The starting design was a 94-residue minibinder of four helices, set against adenine phosphoribosyltransferase mainly through its first and fourth. All the structures and binding outcomes described here came from computation, and none was measured.

Target sequence: MTFDHDLKASVRTIPDYPKPGIMFRDITTLLADARAFRRAVDELVNPWAGNKIDKVAGMEARGFIIGGAVAHQLSAGFVPIRKKGKLPHTTVRIAYSLEYGIDEMEMHVDAIQPGERVILVDDLIATGGTAEGAVKLLRQIGANVVAACFIIDLPELGGAAKLRAMDVPVRTLMTFEGH

Starting binder sequence: GKKLTTEQVENLLAQLFAPDLKTEEEKEAFIEGLDEMEKYLEKLKDASKKERKKILKEAYKDFKKIFEKFEDDGIGDYIADEFVDILAFVAKNQ

The predicted pose of the binder on its target:
């Protein structure tokens, strides 16, 4: 049975968008379809059903959508992670250096207590650089990052493998190749 | 694994970010970013490890400038970061 096939089918393909030669996989049709969206969230939540999850950390901006729904179903708090300077109030930051420069992401210093069990959520994982930064930020404040969850994996870019090498289990619902 | 072509790189970037293209200006900036990605992929083909680091820093500055046109500059910064991450990934796997 290829039940993941039905969920992937809810992703619209738009050829030649935004320019000729691009095959865009439009996830917004999955989000707008009530049954597909519920199923995607259920699939992300199911491994953790019956387990205590204290917080879901969602990465700006589409991770706020998916992460909010996951947090609600898990009866967990939702914690946004954004680029520096976007959150009001006191934040904790990590200087997260890509190979060529430094950028920063932040979260509120009081959003997570040490030892709390946290799931990181975004809609897609590619190289894993921003997800790695988010994991490091969460760990810096003492969070127990129990998993990272994404709807789409781009496995050719190695992001999921990078997180697994950091001892973070990764769950993804579908993959797309770079063509 | 198999090396990514320029077309495959552009497809992956579109998968990541086309949903964030809300205005015509943002779409045009994204296309400009893809054009610059093509330029930098070509520059990196024959680059030494030392040259690669310099080229990637230059690319980062260019992508940051291109994507500061986004209405939400946090999203623009995120896009610039991912463009350079993918560029660096491809350069490592030449």
């Amino acid at each position: 049975m290829t039940f993941d096939h039905d969920l992937k089918a809810s992703v619209r393909t738009i050829p030649d968008y935004p320019k000729p030669g691009i095959m865009f996989r439009d996830i917004t049709t999955l989000l707008a379809d009530a049954r597909a969206f519920r199923r995607a969230v259920d699939e992300l939540v199911n491994p953790w059903a019956g387990n205590k999850i204290d917080k879901v950390a969602g990465m700006e901006a589409r991770g706020f959508i998916i992460g909010g729904a996951v947090a609600h179903q898990l009866s967990a708090g939702f914690v946004p992670i954004r680029k520096k300077g976007k959150l009001p109030h006191t934040t904790v930051r990590i200087a997260y250096s890509l190979e060529y420069g430094i950028d920063e992401m932040e979260m509120h210093v009081d959003a997570i207590q040490p030892g709390e069990r946290v799931i990181l959520v975004d809609d897609l994982i590619a190289t894993g650089g921003t997800a790695e930064g988010a994991v490091k930020l969460l760990r810096q404040i003492g969070a127990n990052v129990v998993a990272a969850c994404f709807i789409i994996d781009l496995p050719e870019l190695g992001g999921a493998a990078k997180l697994r090498a950091m001892d973070v289990p990764v769950r993804t619902l579908m993959t797309f190749e770079g063509h | 694994g198999k090396k990514l072509t320029t077309e495959q790189v552009e497809n992956l970037l579109a998968q990541l970010f086309a949903p964030d293209l809300k205005t015509e200006e943002e779409k045009e900036a994204f296309i400009e970013g893809l054009d610059e990605m093509e330029k930098y992929l070509e520059k990196l083909k024959d680059a030494s490890k030392k040259e690669r680091k310099k080229i990637l820093k230059e690319a980062y500055k260019d992508f940051k400038k291109i994507f500061e046109k986004f209405e939400d500059d946090g999203i623009g910064d995120y896009i610039a970061d991912e463009f350079v991450d993918i560029l660096a990934f491809v350069a490592k796997n030449q």

Helix 1 ran along the target strand at Met23 to Arg25, placing binder Leu12 and Leu16 against a hydrophobic patch around target Leu154, while binder Asp20 paired with target Arg62. Helix 4 reached target Lys83, Thr127, Thr130 and Leu157. Helix 2 met the target loop at Pro18 and Lys19, and helix 3 leaned on target Tyr100. Each candidate was built from, and compared with, the best design so far, called the reference.

The first replacement, L16I, made the modelled interaction stronger and was kept. Like leucine, binder Ile16 lay against target Leu124, Ala126 and Leu154, with its backbone hydrogen-bonded to target Arg62. The branched isomer may have fitted this patch more snugly, but the unchanged partners left the gain unexplained.

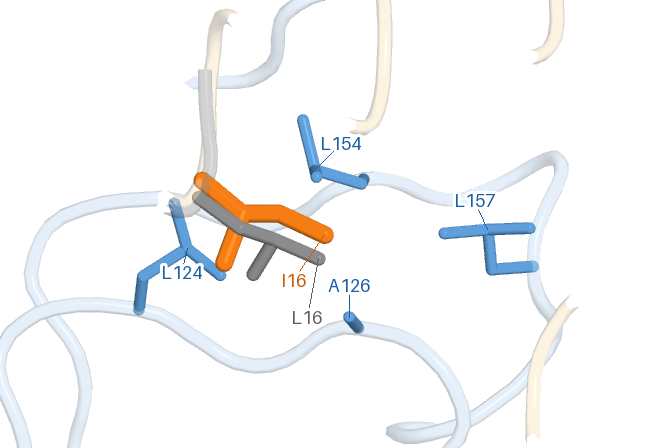
L16I, with the old side chain in gray, the new one in orange, and target Leu124, Ala126, Leu154 and Leu157 in blue. Each close-up shows one of several predicted models, with close polar atoms joined by dashes; the text counts only contacts that most of the models share.

L21H+D85E+F89L was predicted to be harmless, and the reference stayed. Binder His21 let go of target Pro18, Glu85 lacked the aspartate's hydrogen bond to target Tyr100, and Leu89 kept target Leu157 but not Glu156. New hydrogen bonds elsewhere, to the target backbone at Gly21 and Thr127, may have offset these losses.

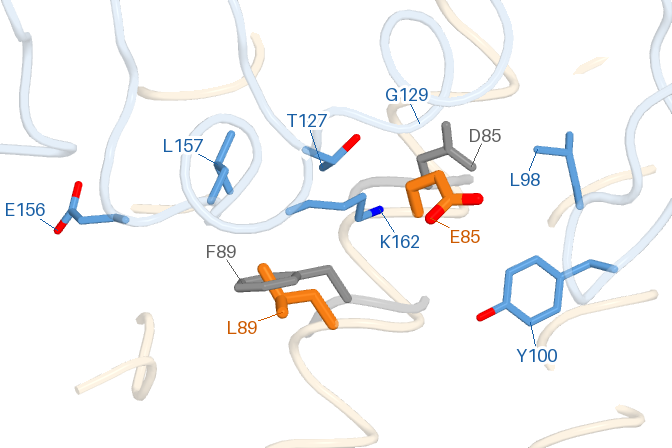
D85E and F89L, with target Tyr100, Thr127, Glu156 and Leu157.

With Q8M, predicted binding was about the same, so it was not adopted. Methionine rested on target Gly178 just as glutamine had, suggesting that this contact did not need an amide.

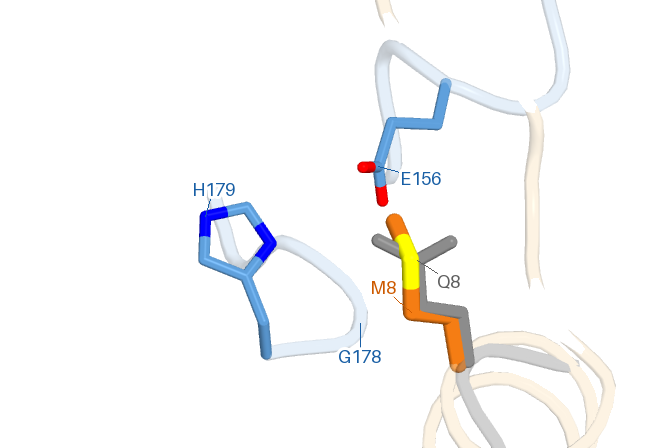
Q8M beside target Glu156, Gly178 and His179.

Q8E+V84A strengthened the modelled interaction and became the reference. Binder Glu8 still touched target Gly178, and the smaller Ala84 still touched target Tyr100. The new carboxylate sat near target Glu156, ordinarily an unfavorable pairing, while binder Glu82 gained a hydrogen bond to the backbone of target Thr127. Helix 4 may have settled differently, though neither replacement could be credited alone.

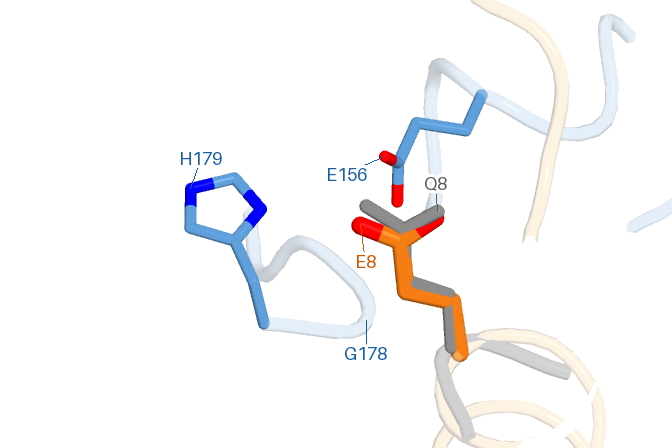
Q8E beside target Glu156, Gly178 and His179.

A84F+I86E made the modelled interaction much weaker and was discarded. In the reference, binder Ala84 met target Tyr100 and binder Ile86 met target Leu157, but the candidate could not be placed reliably enough to read new contacts. A bulky ring might have crowded the tyrosine, and a carboxylate against leucine would shed water without finding a partner. Either or both could have been responsible.

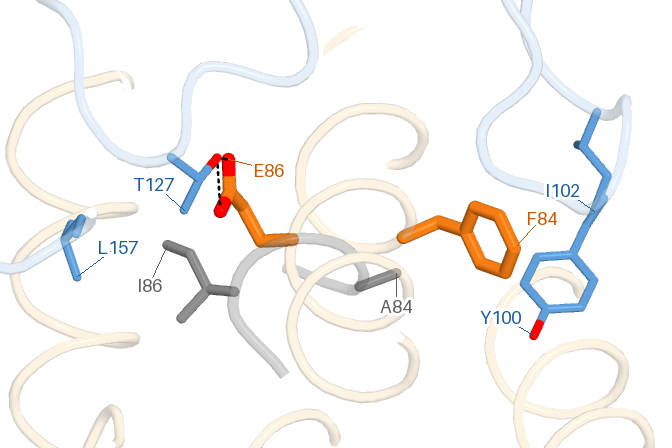
A84F and I86E, with target Tyr100, Ile102, Thr127 and Leu157.

E38L+Y60V+F89H left predicted binding essentially level and was set aside. Binder position 38 had no lasting target contact in either form, and Val60 reached target Tyr100 as the larger tyrosine had. Binder His89 stayed on target Leu157 and hydrogen-bonded to the backbone of target Glu156. Elsewhere, a salt bridge to target Glu156 appeared and another to target Lys86 disappeared, perhaps an even trade.

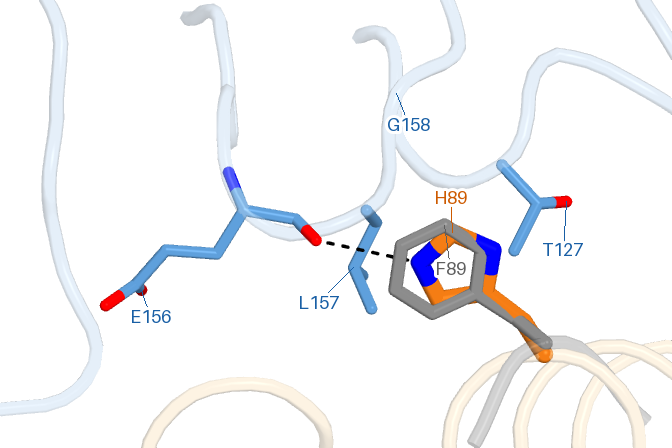
F89H among target Thr127, Glu156, Leu157 and Gly158.

Y78L came out neutral in the prediction, leaving the reference in place. Binder Tyr78 had lain against target Lys83 and Thr130, whereas leucine touched target Lys83 and Glu60. The aromatic ring therefore seemed dispensable on this part of helix 4.

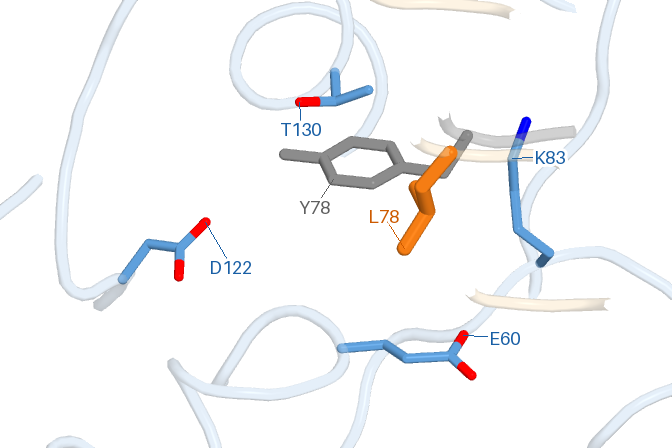
Y78L with target Glu60, Lys83, Asp122 and Thr130.

Q15V was predicted to be helpful and was carried forward. Binder Gln15, in helix 1, had hydrogen-bonded to the backbone of target Arg25. Valine gave up that bond, kept the packing against target Arg25 and Leu154, and added target Phe176. Nearby, binder Pro19 moved its contact from target Phe24 to Thr28. A compact nonpolar side chain probably suited these surroundings better than an amide, whose hydrogen bond must first repay the cost of leaving water.

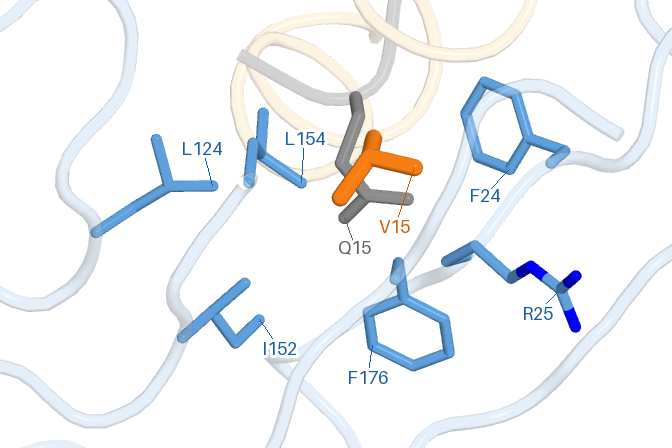
Q15V among target Phe24, Arg25, Leu154 and Phe176.

K2R+G74Q+A84V made no appreciable difference to the modelled interaction and was not kept. Binder Arg2 formed a new salt bridge with target Glu156, and Gln74 hydrogen-bonded to target Arg82 and Lys86, where glycine had only grazed the lysine. Binder Val84 met target Tyr100, as alanine had. The added polar contacts may have gained little over interactions with water, or the replacements may have cancelled out.

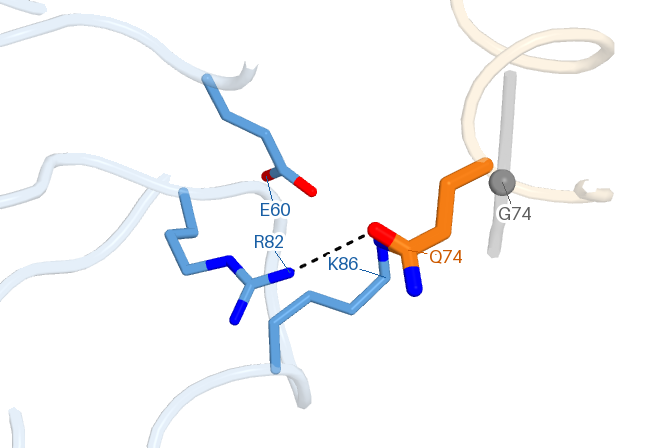
G74Q near target Glu60, Arg82 and Lys86.

With E7Q+K27L+D85A, the modelled interaction got stronger, and this candidate became the reference. Binder Gln7 hydrogen-bonded to the backbone of target Gly21, which glutamate had scarcely reached. Binder Leu27, in helix 2, lost the lysine's hydrogen bond to target Tyr17 but lay against both that ring and target Pro18. Binder Ala85 bonded to target Tyr100 through its backbone, in place of the aspartate's side-chain bond. Removing charges may have made these surfaces cheaper to bury, but the individual contributions were not separated.

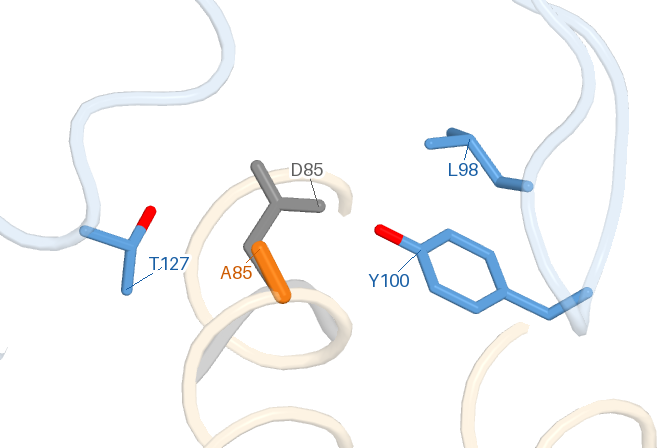
D85A with target Leu98, Tyr100 and Thr127.

A18K+P19W+D77Y was predicted to be very harmful and was dropped. Binder Ala18 had fitted against target Phe24 and Asp26, and Pro19 against target Thr28 and Arg62. In the candidate the binder shifted, with Lys18 pairing with target Asp122 and Asp123, and Trp19 meeting target Glu60. Binder position 77, previously free, only brushed target Lys83. The larger residues at the end of helix 1 probably could not fit the earlier arrangement, and the new salt bridges did not compensate.

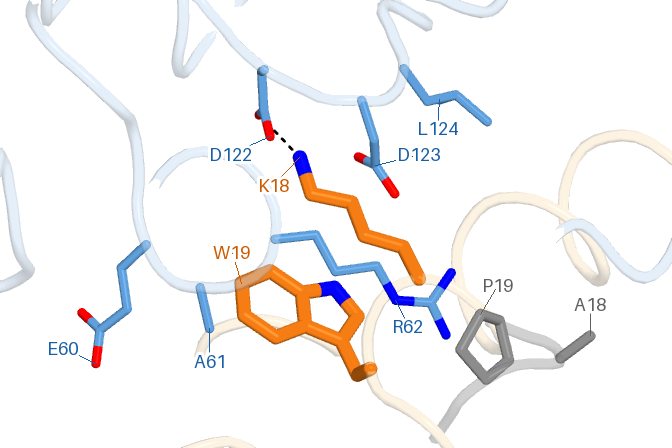
A18K and P19W, with the old binder laid onto the new pose, near target Glu60, Arg62, Asp122 and Asp123.

For E10F+A88R, predicted binding held steady and the reference stood. Binder Phe10 stayed on target Ile22 but lost the glutamate's salt bridge to target Lys19. Binder Arg88 formed one with target Glu99, which alanine had hardly touched, so one ion pair may have made up for the other.

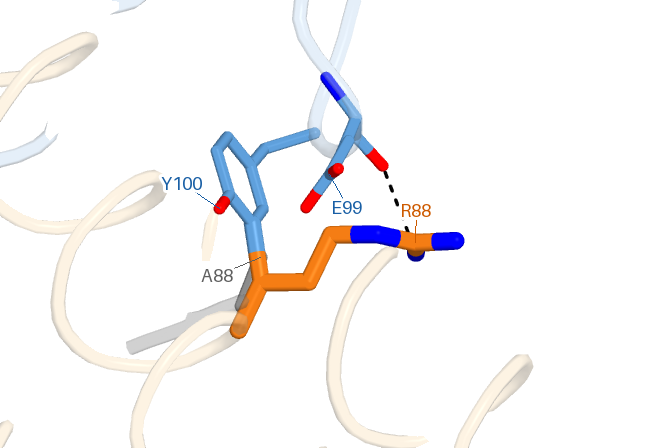
A88R beside target Glu99 and Tyr100.

E8Q+D20E was computed to be harmless and was not retained. Binder Gln8 kept target Gly178 and His179 while removing the like charge near target Glu156, and the longer Glu20 preserved the salt bridge to target Arg62. This suggested that the charge at binder position 8 mattered little.

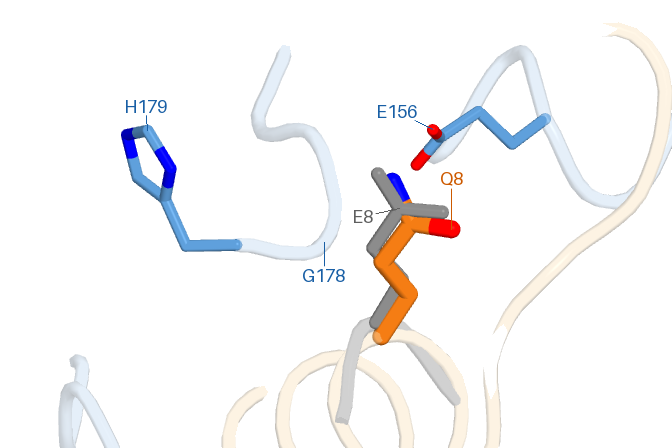
E8Q beside target Glu156, Gly178 and His179.

S48D left the modelled interaction much as it was and went no further. Neither serine nor aspartate in this binder loop made a persistent contact with the target.

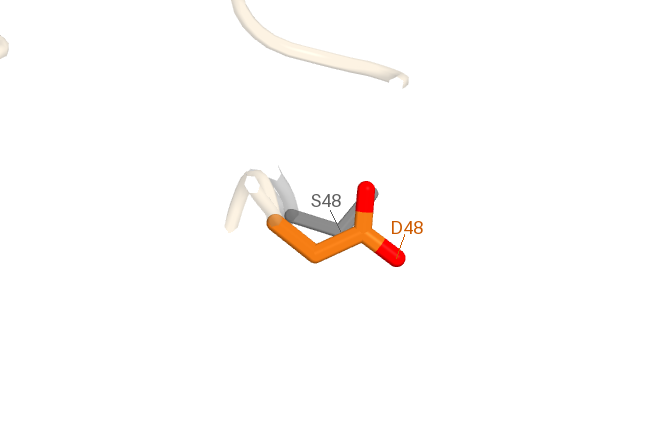
S48D, with no target residue close enough to be drawn.

K92R was predicted to be neutral, so the reference remained. Binder Lys92, near the end of helix 4, had no regular partner, whereas arginine reached target Glu99. As at binder position 88, a salt bridge to this loop residue brought no net gain, possibly because water competed for both charges.

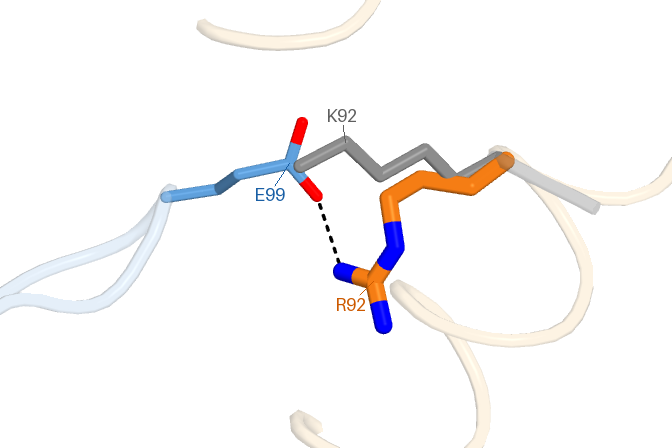
K92R with target Glu99.

N11S+L12H+I31V had little effect on the modelled interaction and was not taken up. Binder Ser11 retained the asparagine's hydrogen bonds to the backbones of target Met23 and Gly178. Binder His12 kept the leucine's contacts with target Leu154 and Leu157 and added a hydrogen bond to target Glu156, while Val31 stayed on target Pro18. Binder Val15 lost target Phe176, but enough of the interface apparently survived.

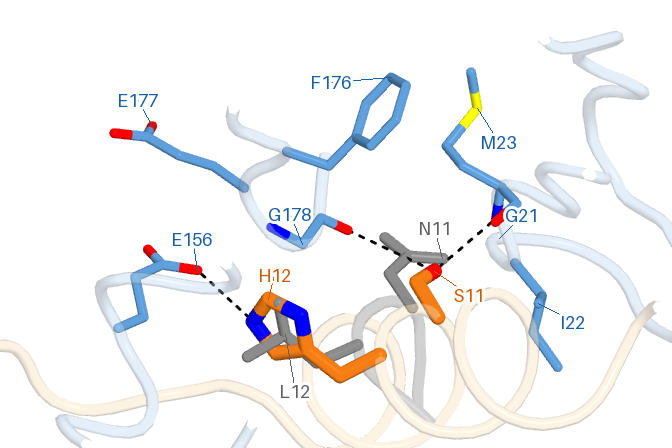
N11S and L12H, with target Met23, Glu156, Phe176 and Gly178.

The best design overall was thus the one reached with E7Q+K27L+D85A, which also carried L16I, Q8E+V84A and Q15V. Its modelled interaction was far stronger than that of the starting design, and its interface was predicted with confidence.

Final binder sequence: GKKLTTQEVENLLAVIFAPDLKTEEELEAFIEGLDEMEKYLEKLKDASKKERKKILKEAYKDFKKIFEKFEDDGIGDYIADEFAAILAFVAKNQ

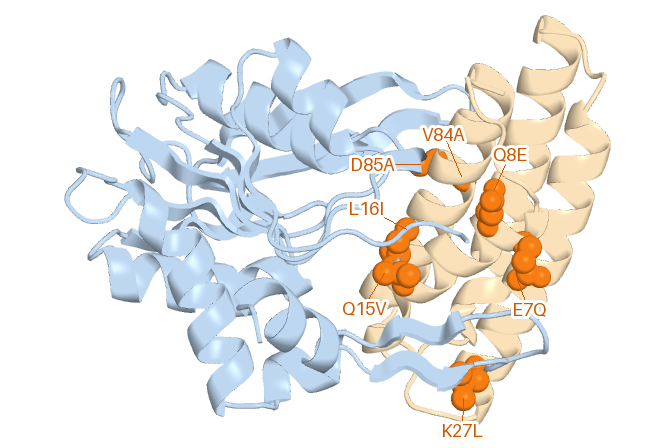
The whole final complex, with the target in pale blue, the binder in pale orange, and side chains that differ from the start as orange spheres.

Taken together, the predictions favored compact, branched hydrophobic residues on helix 1, with Val15 and Ile16 facing the target patch of Leu124, Ala126, Leu154 and Phe176. These were the only gains traced to single replacements. Around them, the binder kept a small polar residue at 11 for the target backbone and an acid at 20 for target Arg62. Gln7, Leu27 against target Tyr17 and Pro18, and Ala85 beside target Tyr100 were favored as a group. On helix 4, alanine or valine served at 84, with nonpolar Ile86 on target Leu157, while positions 78 and 89 accepted other side chains.

Extra salt bridges at the periphery offered no predicted benefit. What the predictions argued against, although only in combined replacements, was bulk or charge in the close-packed sites: a large ring at binder position 84, an acid at 86, or large residues in place of Ala18 and Pro19.